Nanobody design against a Bacillales N-acetyltransferase domain-containing protein

The target was an N-acetyltransferase domain-containing protein from Bacillales: MITNQQLVINNLEEKLKVFTHAVSGELTKEEDFIIANTDIPTDTFNVVLPKSPNIKNAGKIRHGIDNFSHKKYPFSIWIDAQYLTEDWTKLMQEYDLEEAERNVMMKLENTLNVGQRISDQLIITNVKNNEELLKYIDVFMSLFEGTPEKDALESYFNKFSQVKLGSEVQMFIGCIDEMPVTTGLLIESKDSYGIYDVMTKETFRGKGIGSEMFQFLLNQTTDKQKPVVLQASDDGKNIYKRFGFMDVGEMVVFE

The starting nanobody, numbered sequentially along its chain, was: QVQLQESGGGLVQPGGSLRLSCAASGDVPYFKAVGWYRQAPGHQRELVAVKIGKGLEIYTESVKGRFTISRDNARKMVYLQMNSLKPEDTAVYYCNALTYSPFLADPRSGTYWGQGTQVTVSS

Modelled complex:
Amino acid sequence: MITNQQLVINNLEEKLKVFTHAVSGELTKEEDFIIANTDIPTDTFNVVLPKSPNIKNAGKIRHGIDNFSHKKYPFSIWIDAQYLTEDWTKLMQEYDLEEAERNVMMKLENTLNVGQRISDQLIITNVKNNEELLKYIDVFMSLFEGTPEKDALESYFNKFSQVKLGSEVQMFIGCIDEMPVTTGLLIESKDSYGIYDVMTKETFRGKGIGSEMFQFLLNQTTDKQKPVVLQASDDGKNIYKRFGFMDVGEMVVFE
Amino acid sequence: QVQLQESGGGLVQPGGSLRLSCAASGDVPYFKAVGWYRQAPGHQRELVAVKIGKGLEIYTESVKGRFTISRDNARKMVYLQMNSLKPEDTAVYYCNALTYSPFLADPRSGTYWGQGTQVTVSS
Repeated sequence: MITNQQLVINNLEEKLKVFTHAVSGELTKEEDFIIANTDIPTDTFNVVLPKSPNIKNAGKIRHGIDNFSHKKYPFSIWIDAQYLTEDWTKLMQEYDLEEAERNVMMKLENTLNVGQRISDQLIITNVKNNEELLKYIDVFMSLFEGTPEKDALESYFNKFSQVKLGSEVQMFIGCIDEMPVTTGLLIESKDSYGIYDVMTKETFRGKGIGSEMFQFLLNQTTDKQKPVVLQASDDGKNIYKRFGFMDVGEMVVFE
Repeated sequence: QVQLQESGGGLVQPGGSLRLSCAASGDVPYFKAVGWYRQAPGHQRELVAVKIGKGLEIYTESVKGRFTISRDNARKMVYLQMNSLKPEDTAVYYCNALTYSPFLADPRSGTYWGQGTQVTVSS
């Protein structure tokens, strides 16, 4: 029986697998952890994902983390709060990692009763070609305007190959008057759909556009019986409760 | 909505020191990166210092060794300690924060700017 937390973690594993492949990165998978290494100096996509409360492959996990440290590349550990055991906390102390985020894992049981989107101003399309991918990237990168992280993320997207993304990944752009203003990302794993990267350009925030994209993503699930999962900040979780999402766990981020 | 407010600017003699503060208010759970930028009259806004995550700090070359960025995550504060000030440091200084987390669905992620605080270095 797959737990609610495993629905979230397994969907995140699928995202890491597909997106690390899309940038020709290296995915290391063991029973007790996964490491995604993009070979780019950003902790946004260099991730350790524990899969067990106990470390069984200590030499392999240290080797993987040391690959980041040798290049002085930032990385993060995303861990189910239930896995915060002595094994993992000692490892985090060894690498001088500190808690940076504490996020809510949330689940919607199915999409049978999701209402229809009514607005006709926001036109949402699937990313199917390079032109549409550039629009998706434009919205994504707008979040980093004026920061040095933009250069590292440009390196990531320059390596990004949309042809390596499988059918389980659906990327969406939303436009107003043909201007790209919002993104959404829907990922299907075996037992759940996952929602990521509902992002809106600064000048268009606070106008309900993110909620319209979110509702659209819920309507794009083909298996209406399959649950949808996501992560939210504690202050952002009420947005999703209005759609019927419920708290199912906690994900902690160390950096 | 996130609001950033700078303080601590003013007039100082060459060789002096100032400490800029930036207070964040609103519903901000996490700063992925925080920074200080400056703009002198007739020039474009330029990076001064940025702190990414726990320990990565980047400074423009002209301020290395003189300026130090720091943050207090519990109080949502960002600081810039400016020592050995030069007339060339005269500018409006802007606080900047990036709120982003890569595996969340949160539509409120983005970059936020303060209103600016004037720093004037002159005899």

All structures and effects on binding described here were predicted by computer rather than measured.

Round 1 tested S101Y/P107I in the binder's CDR3, and the pair scored below the starting design. S101 had formed a hydrogen bond with target E101, whereas the tyrosine lay against target W78 and E101 without that bond. P107 had rested on target I239, but the isoleucine only grazed target V198. Losing either the polar contact or the proline's rigidity could have mattered. The starting design remained the baseline.

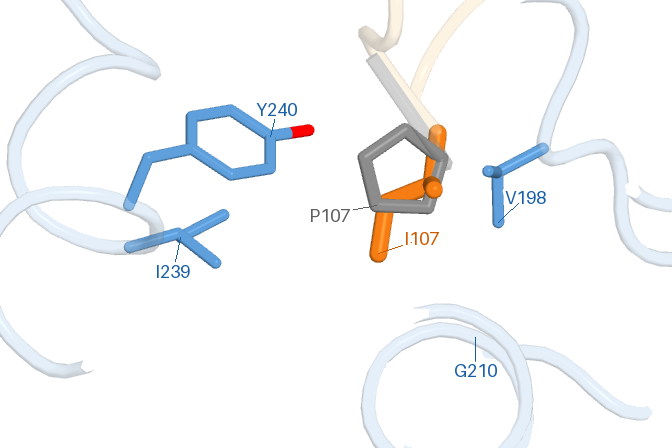
P107I near target V198, I239 and Y240, with the old side chain gray, the new one orange and target residues blue, as in the other close-ups. The close-ups each come from a single predicted structure, whose polar contacts are dashed; the description keeps to bonds found in a majority of the models.

In round 2, P29K/A105K sharply decreased predicted affinity and was dropped. Binder P29, in CDR1, had only brushed target D235. Binder A105, in CDR3, had nestled against target I195, L230 and Y240, with its backbone hydrogen-bonded to Q231 and Y240. The variant could not be placed reliably on the target, so its contacts were unknown. A long, charged lysine seemed a poor match for the alanine's hydrophobic surroundings, although P29K may also have contributed.

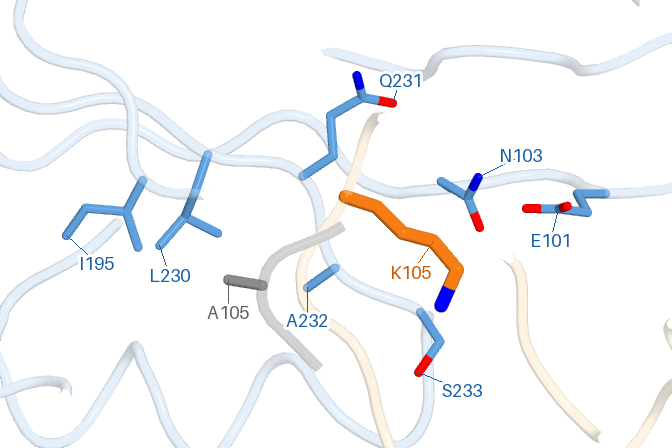
A105K laid onto the earlier design's pose, near target I195, L230 and Q231.

Round 3 made the single substitution A105Y, which scored far below the baseline. Again the model found no trustworthy arrangement of the complex. This time position 105 alone was responsible, and the new residue was uncharged, which suggested that the space beside target I195, L230 and Y240 was too small for a ring. The alanine stayed.

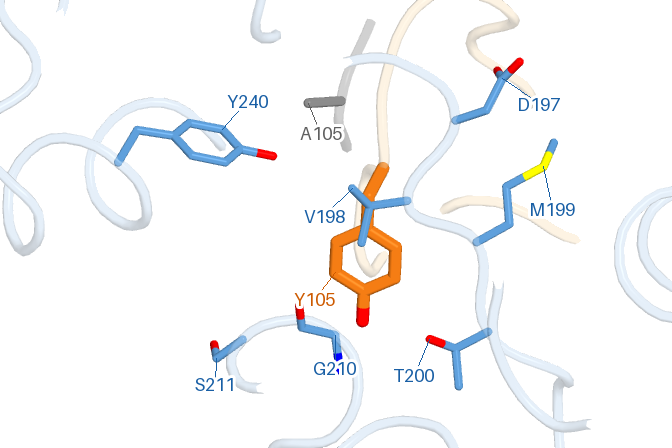
A105Y laid onto the earlier design's pose, near target D197, V198 and Y240.

With L98F in round 4, predicted affinity increased. This CDR3 leucine had contacted target F144 and E149, and the phenylalanine kept both while also reaching T147 and P148. Binder A33 gained contact with target P148, though binder Y100 lost its hydrogen bond to target D197 and its contact with F140. The broad, flat ring probably covered this patch more fully than leucine had. L98F was carried into the baseline.

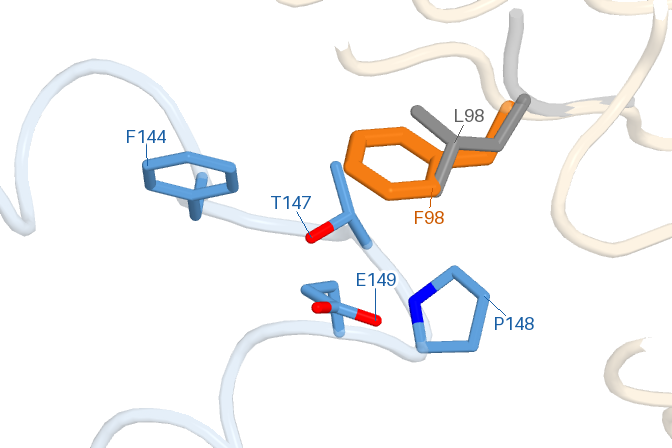
L98F with target F144, T147, P148 and E149, the old binder laid onto the new pose.

Round 5 tried L104I in CDR3, and predicted affinity decreased. The leucine had lain against target N103, Q231 and A232, with a backbone-to-backbone hydrogen bond to D197. Isoleucine touched target W78, N103 and Q231 but gave up A232 and that bond, and binder S101 lost its bond to target E101. The two side chains are equally large, so isoleucine's branch next to the backbone may have altered how the loop sat. The leucine was kept.

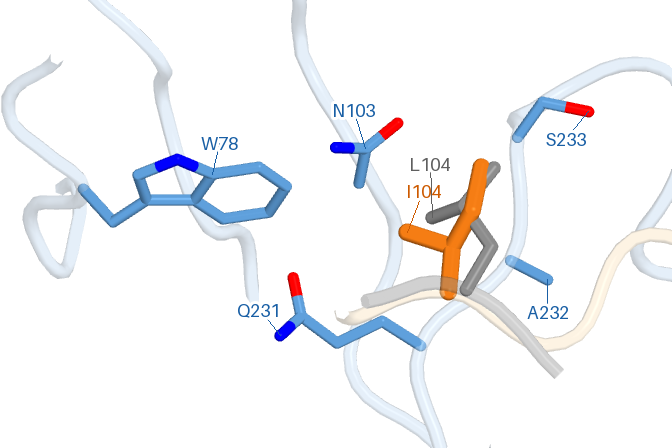
L104I among target W78, N103, Q231 and A232.

The round 6 pair, I52V/L104F, fell far below the baseline and was discarded. Position 52, in the binder's CDR2, had only marginal contact either way, with target P74 before and P148 and E149 after. F104 preserved the backbone bond to target D197 but, like isoleucine, exchanged A232 for W78, and the bond between binder S101 and target E101 disappeared again. The ring may have displaced the loop, though the effect of I52V could not be separated.

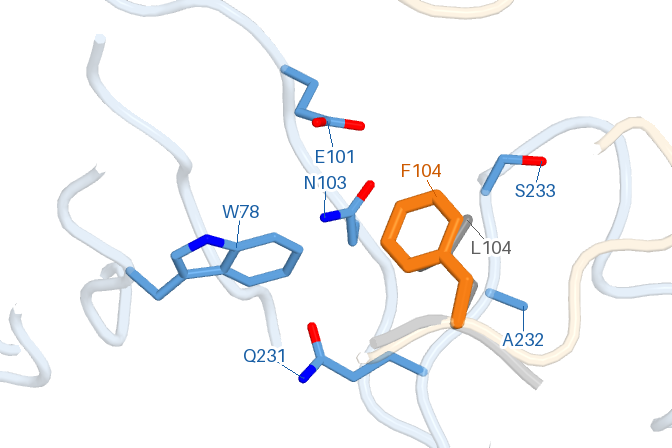
L104F among target W78, N103, Q231 and A232.

Round 7 combined A33Y with L104R and lowered predicted affinity. In the binder's CDR1, the tyrosine extended the alanine's contact with target P148 to T147 and E149. R104 retained target N103, Q231 and A232, reached S233, and added a salt bridge to E101 and a hydrogen bond to N103, but it lacked the backbone bond to D197. That loss, or the cost of stripping water from a charged group, may have outweighed the added contacts. Neither substitution was kept.

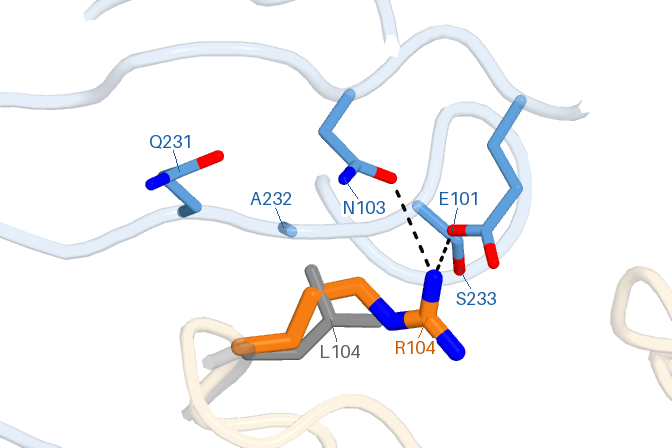
L104R among target E101, N103, Q231, A232 and S233.

F98L/Y100D, tested in round 8, scored below the baseline. Returning binder position 98 to leucine removed its contact with target P148, and binder A33 lost P148 too. Further along CDR3, Y100 had spanned target T44 and F144, while the short aspartate reached only F144 and put a charge beside its ring. The reversal undid the round 4 gain and might alone account for the decrease, so the aspartate's share was uncertain. The baseline stood.

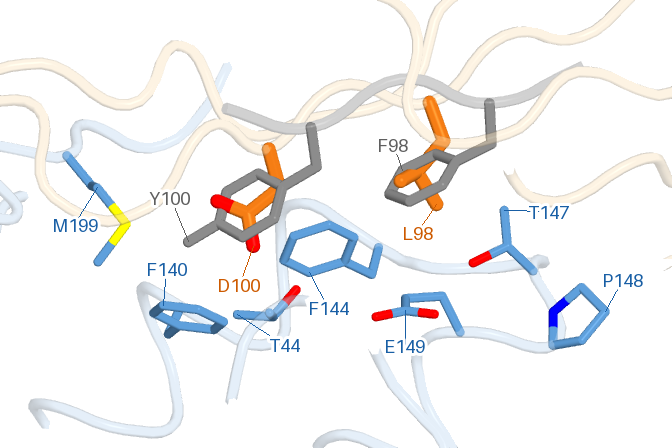
F98L/Y100D near target T44, F144, T147, P148 and E149.

In round 9, L56R/F103N raised predicted affinity. In CDR2, the arginine kept the leucine's contact with target P74 and extended to P41. In CDR3, F103 had touched target L12, K15, L16, V47, W78 and Y196. The smaller asparagine retained L12 and W78 and formed a hydrogen bond with K15. The new bond or the arginine's longer reach may have compensated for the lost hydrophobic contact, but neither substitution was tested alone. Both joined L98F in the baseline.

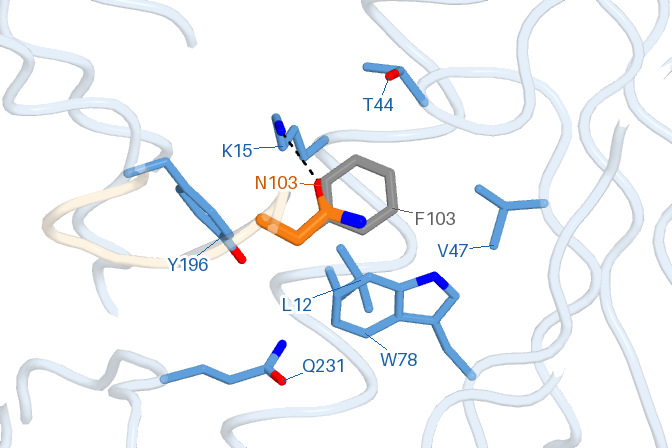
F103N among target L12, K15, V47, W78 and Y196.

Round 10 paired S101R with L104I, and predicted affinity dropped steeply. The arginine replaced the serine's hydrogen bond to target E101 with a salt bridge, while I104 again traded target A232 for W78, this time keeping the backbone bond to D197. The binder moved on the target, breaking the salt bridge between its K54 and target E98 and pulling its R56 away from target P41. Since L104I had already scored poorly, the loss could not be assigned to the arginine. The pair was rejected.

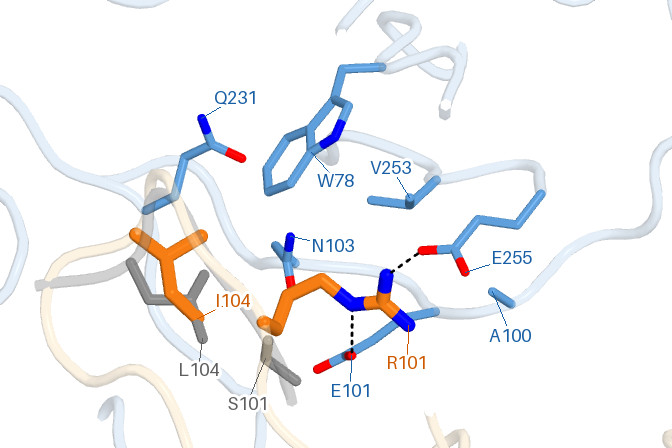
S101R/L104I near target W78, E101, N103 and Q231.

L104G followed in round 11 and scored far below the baseline. Glycine maintained the backbone bond to target D197 but had no side chain to meet N103, Q231 and A232. The binder settled differently, with its A33 leaving target P148 and its R56 leaving target P41. The backbone bond was apparently not enough without a well-fitting side chain, and glycine may also have loosened the loop. L104 was retained.

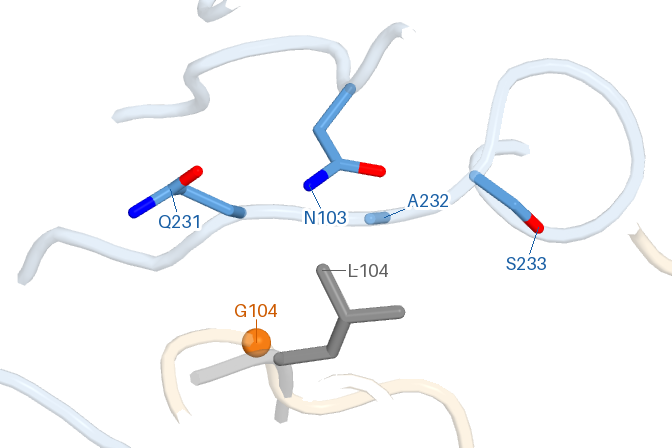
L104G beside target N103, Q231, A232 and S233.

Round 12 introduced F98I/P102S in CDR3, leaving predicted affinity essentially unchanged. I98 contacted only target T147, giving up F144 and E149, and S102 kept the proline's contact with target T44 but not W78. Binder S101 lost its bond to target E101, while binder Y100 left target T44 and hydrogen-bonded to D43. Gains may have offset losses, but the contacts did not clearly explain the tie. The baseline kept F98 and P102.

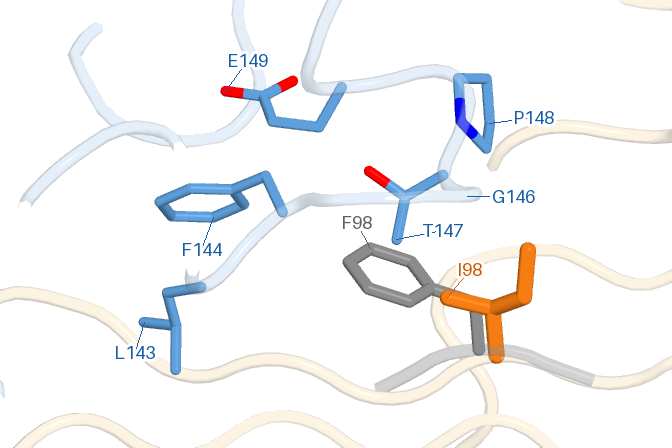
F98I near target F144, T147, P148 and E149.

In round 13, A105V produced a large decrease in predicted affinity. The alanine had sat against target L230 and Y240, with backbone bonds to V198 and Q231. Valine added contact with target I195, V198 and F214 and gained a backbone bond to Y240, but lost the one to V198. The binder also changed position, giving up the contacts of its A33, K54 and R56 noted in round 10. As with lysine and tyrosine, the likely problem was excess bulk, and A105 stayed.

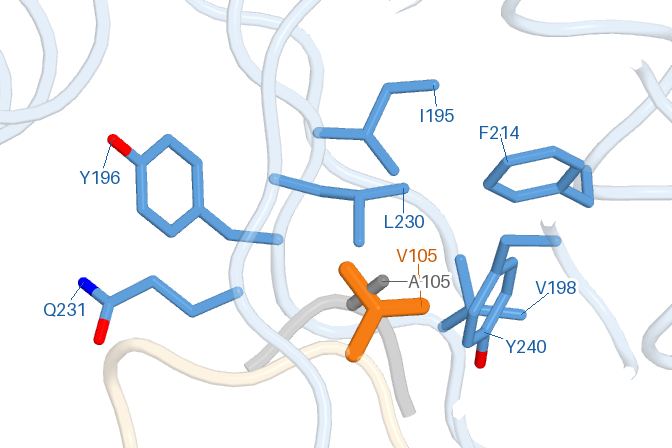
A105V among target I195, V198, F214, L230 and Y240.

Round 14 retested L104I alone on the baseline carrying L56R/F103N, where it scored far lower than leucine. As in round 5, it gained target W78 and lost A232 and the backbone bond to D197, and here the binder was displaced as well. This substitution was thus sufficient for a drop like that of round 10, leaving the effect of S101R unresolved. It was set aside again.

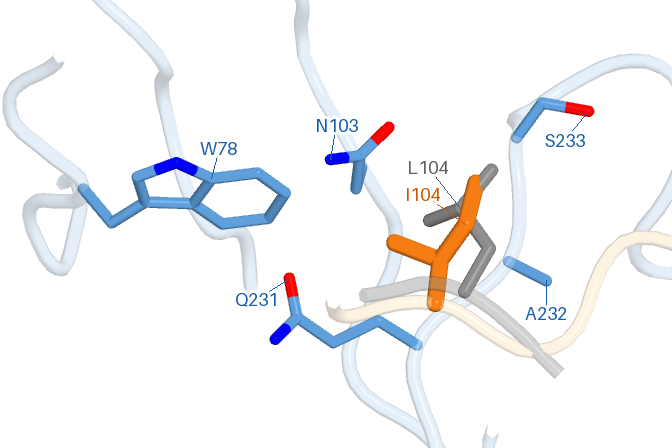
L104I beside target W78, N103, Q231 and A232.

The round 15 substitution, G55L in CDR2, scored above the baseline. The glycine had made only glancing contact with target K72, whereas leucine rested against both S69 and K72. It probably supplied nonpolar surface where there had been almost none, and the hydrocarbon stem of a lysine can suit such a partner. G55L was added to the baseline.

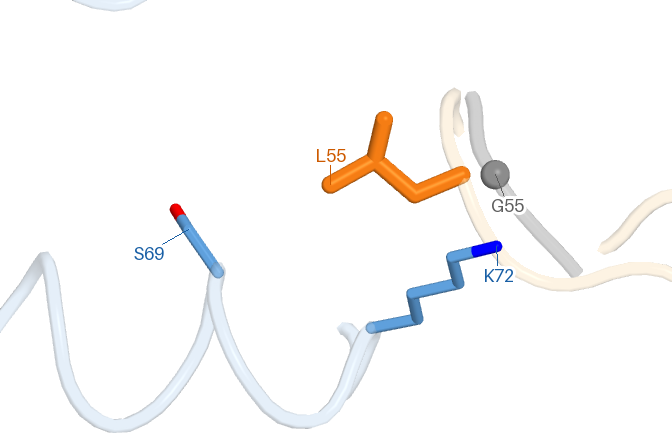
G55L beside target S69 and K72.

Round 16 tested S101G, and predicted affinity fell markedly. The serine's hydrogen bond to target E101 vanished, and the glycine made no consistent contact. The binder reoriented, losing the salt bridge between its K32 and target D43 and the contact between its L55 and target S69. Because round 12 had lost the same hydrogen bond without penalty, extra loop flexibility may have been part of the cause. The serine remained.

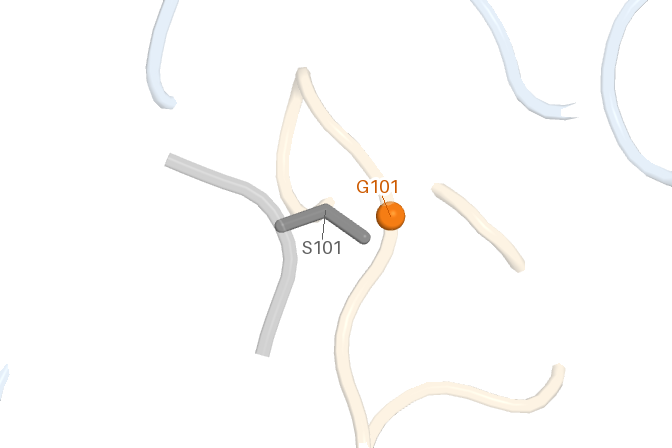
S101G, with the old binder laid onto the new pose and no target residue close enough to be drawn.

Y100F, in round 17, ended up far below the baseline and was not adopted. The phenylalanine kept the tyrosine's contacts with target T44 and F144 and added F140 and M199, but the binder slid, separating its Y30 from target E98 and E255 and its A33 from target P148. The missing hydroxyl had bonded to target D197 in the starting design, though not in this baseline, so the contacts did not fully explain the result.

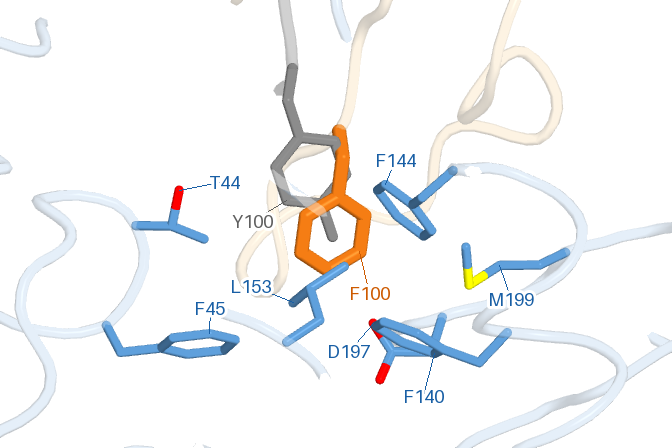
Y100F among target T44, F140, F144, D197 and M199.

The best design was the round 15 variant, which carried G55L/L56R/L98F/F103N, had a confidently modelled interface and far exceeded the start in predicted affinity: QVQLQESGGGLVQPGGSLRLSCAASGDVPYFKAVGWYRQAPGHQRELVAVKIGKLREIYTESVKGRFTISRDNARKMVYLQMNSLKPEDTAVYYCNAFTYSPNLADPRSGTYWGQGTQVTVSS

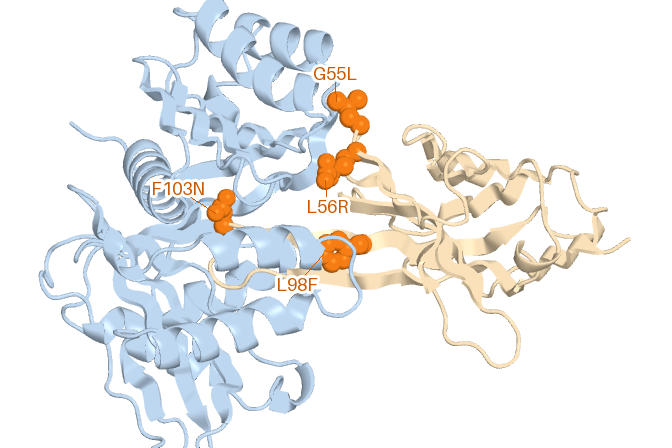
The whole final complex, with the target pale blue, the binder pale orange and side chains that differ from the start shown as orange spheres.

Overall, the predictions favored a closely fitted CDR3. Binder position 105 needed the small alanine, beside target L230 and Y240, with its backbone bonded to D197, V198 and Q231. Position 104 did best with leucine against target N103, Q231 and A232. Serine was preferred at binder position 101, facing target E101, and tyrosine at 100, against target T44 and F144. At binder position 98, phenylalanine outscored leucine on the target's F144 to E149 patch, although isoleucine was tolerated together with P102S.

Gains also came from a hydrophobic leucine at binder position 55, by target S69 and K72, and from the combination of arginine at 56, by target P41 and P74, with asparagine at 103, bonded to target K15. Binder K32 and K54 formed salt bridges with target D43 and E98 but were never varied. The predictions argued against enlarging binder A105, replacing L104, putting glycine at 101 or removing the hydroxyl of Y100. Extra local contacts were a poor guide when they came with a displaced binder.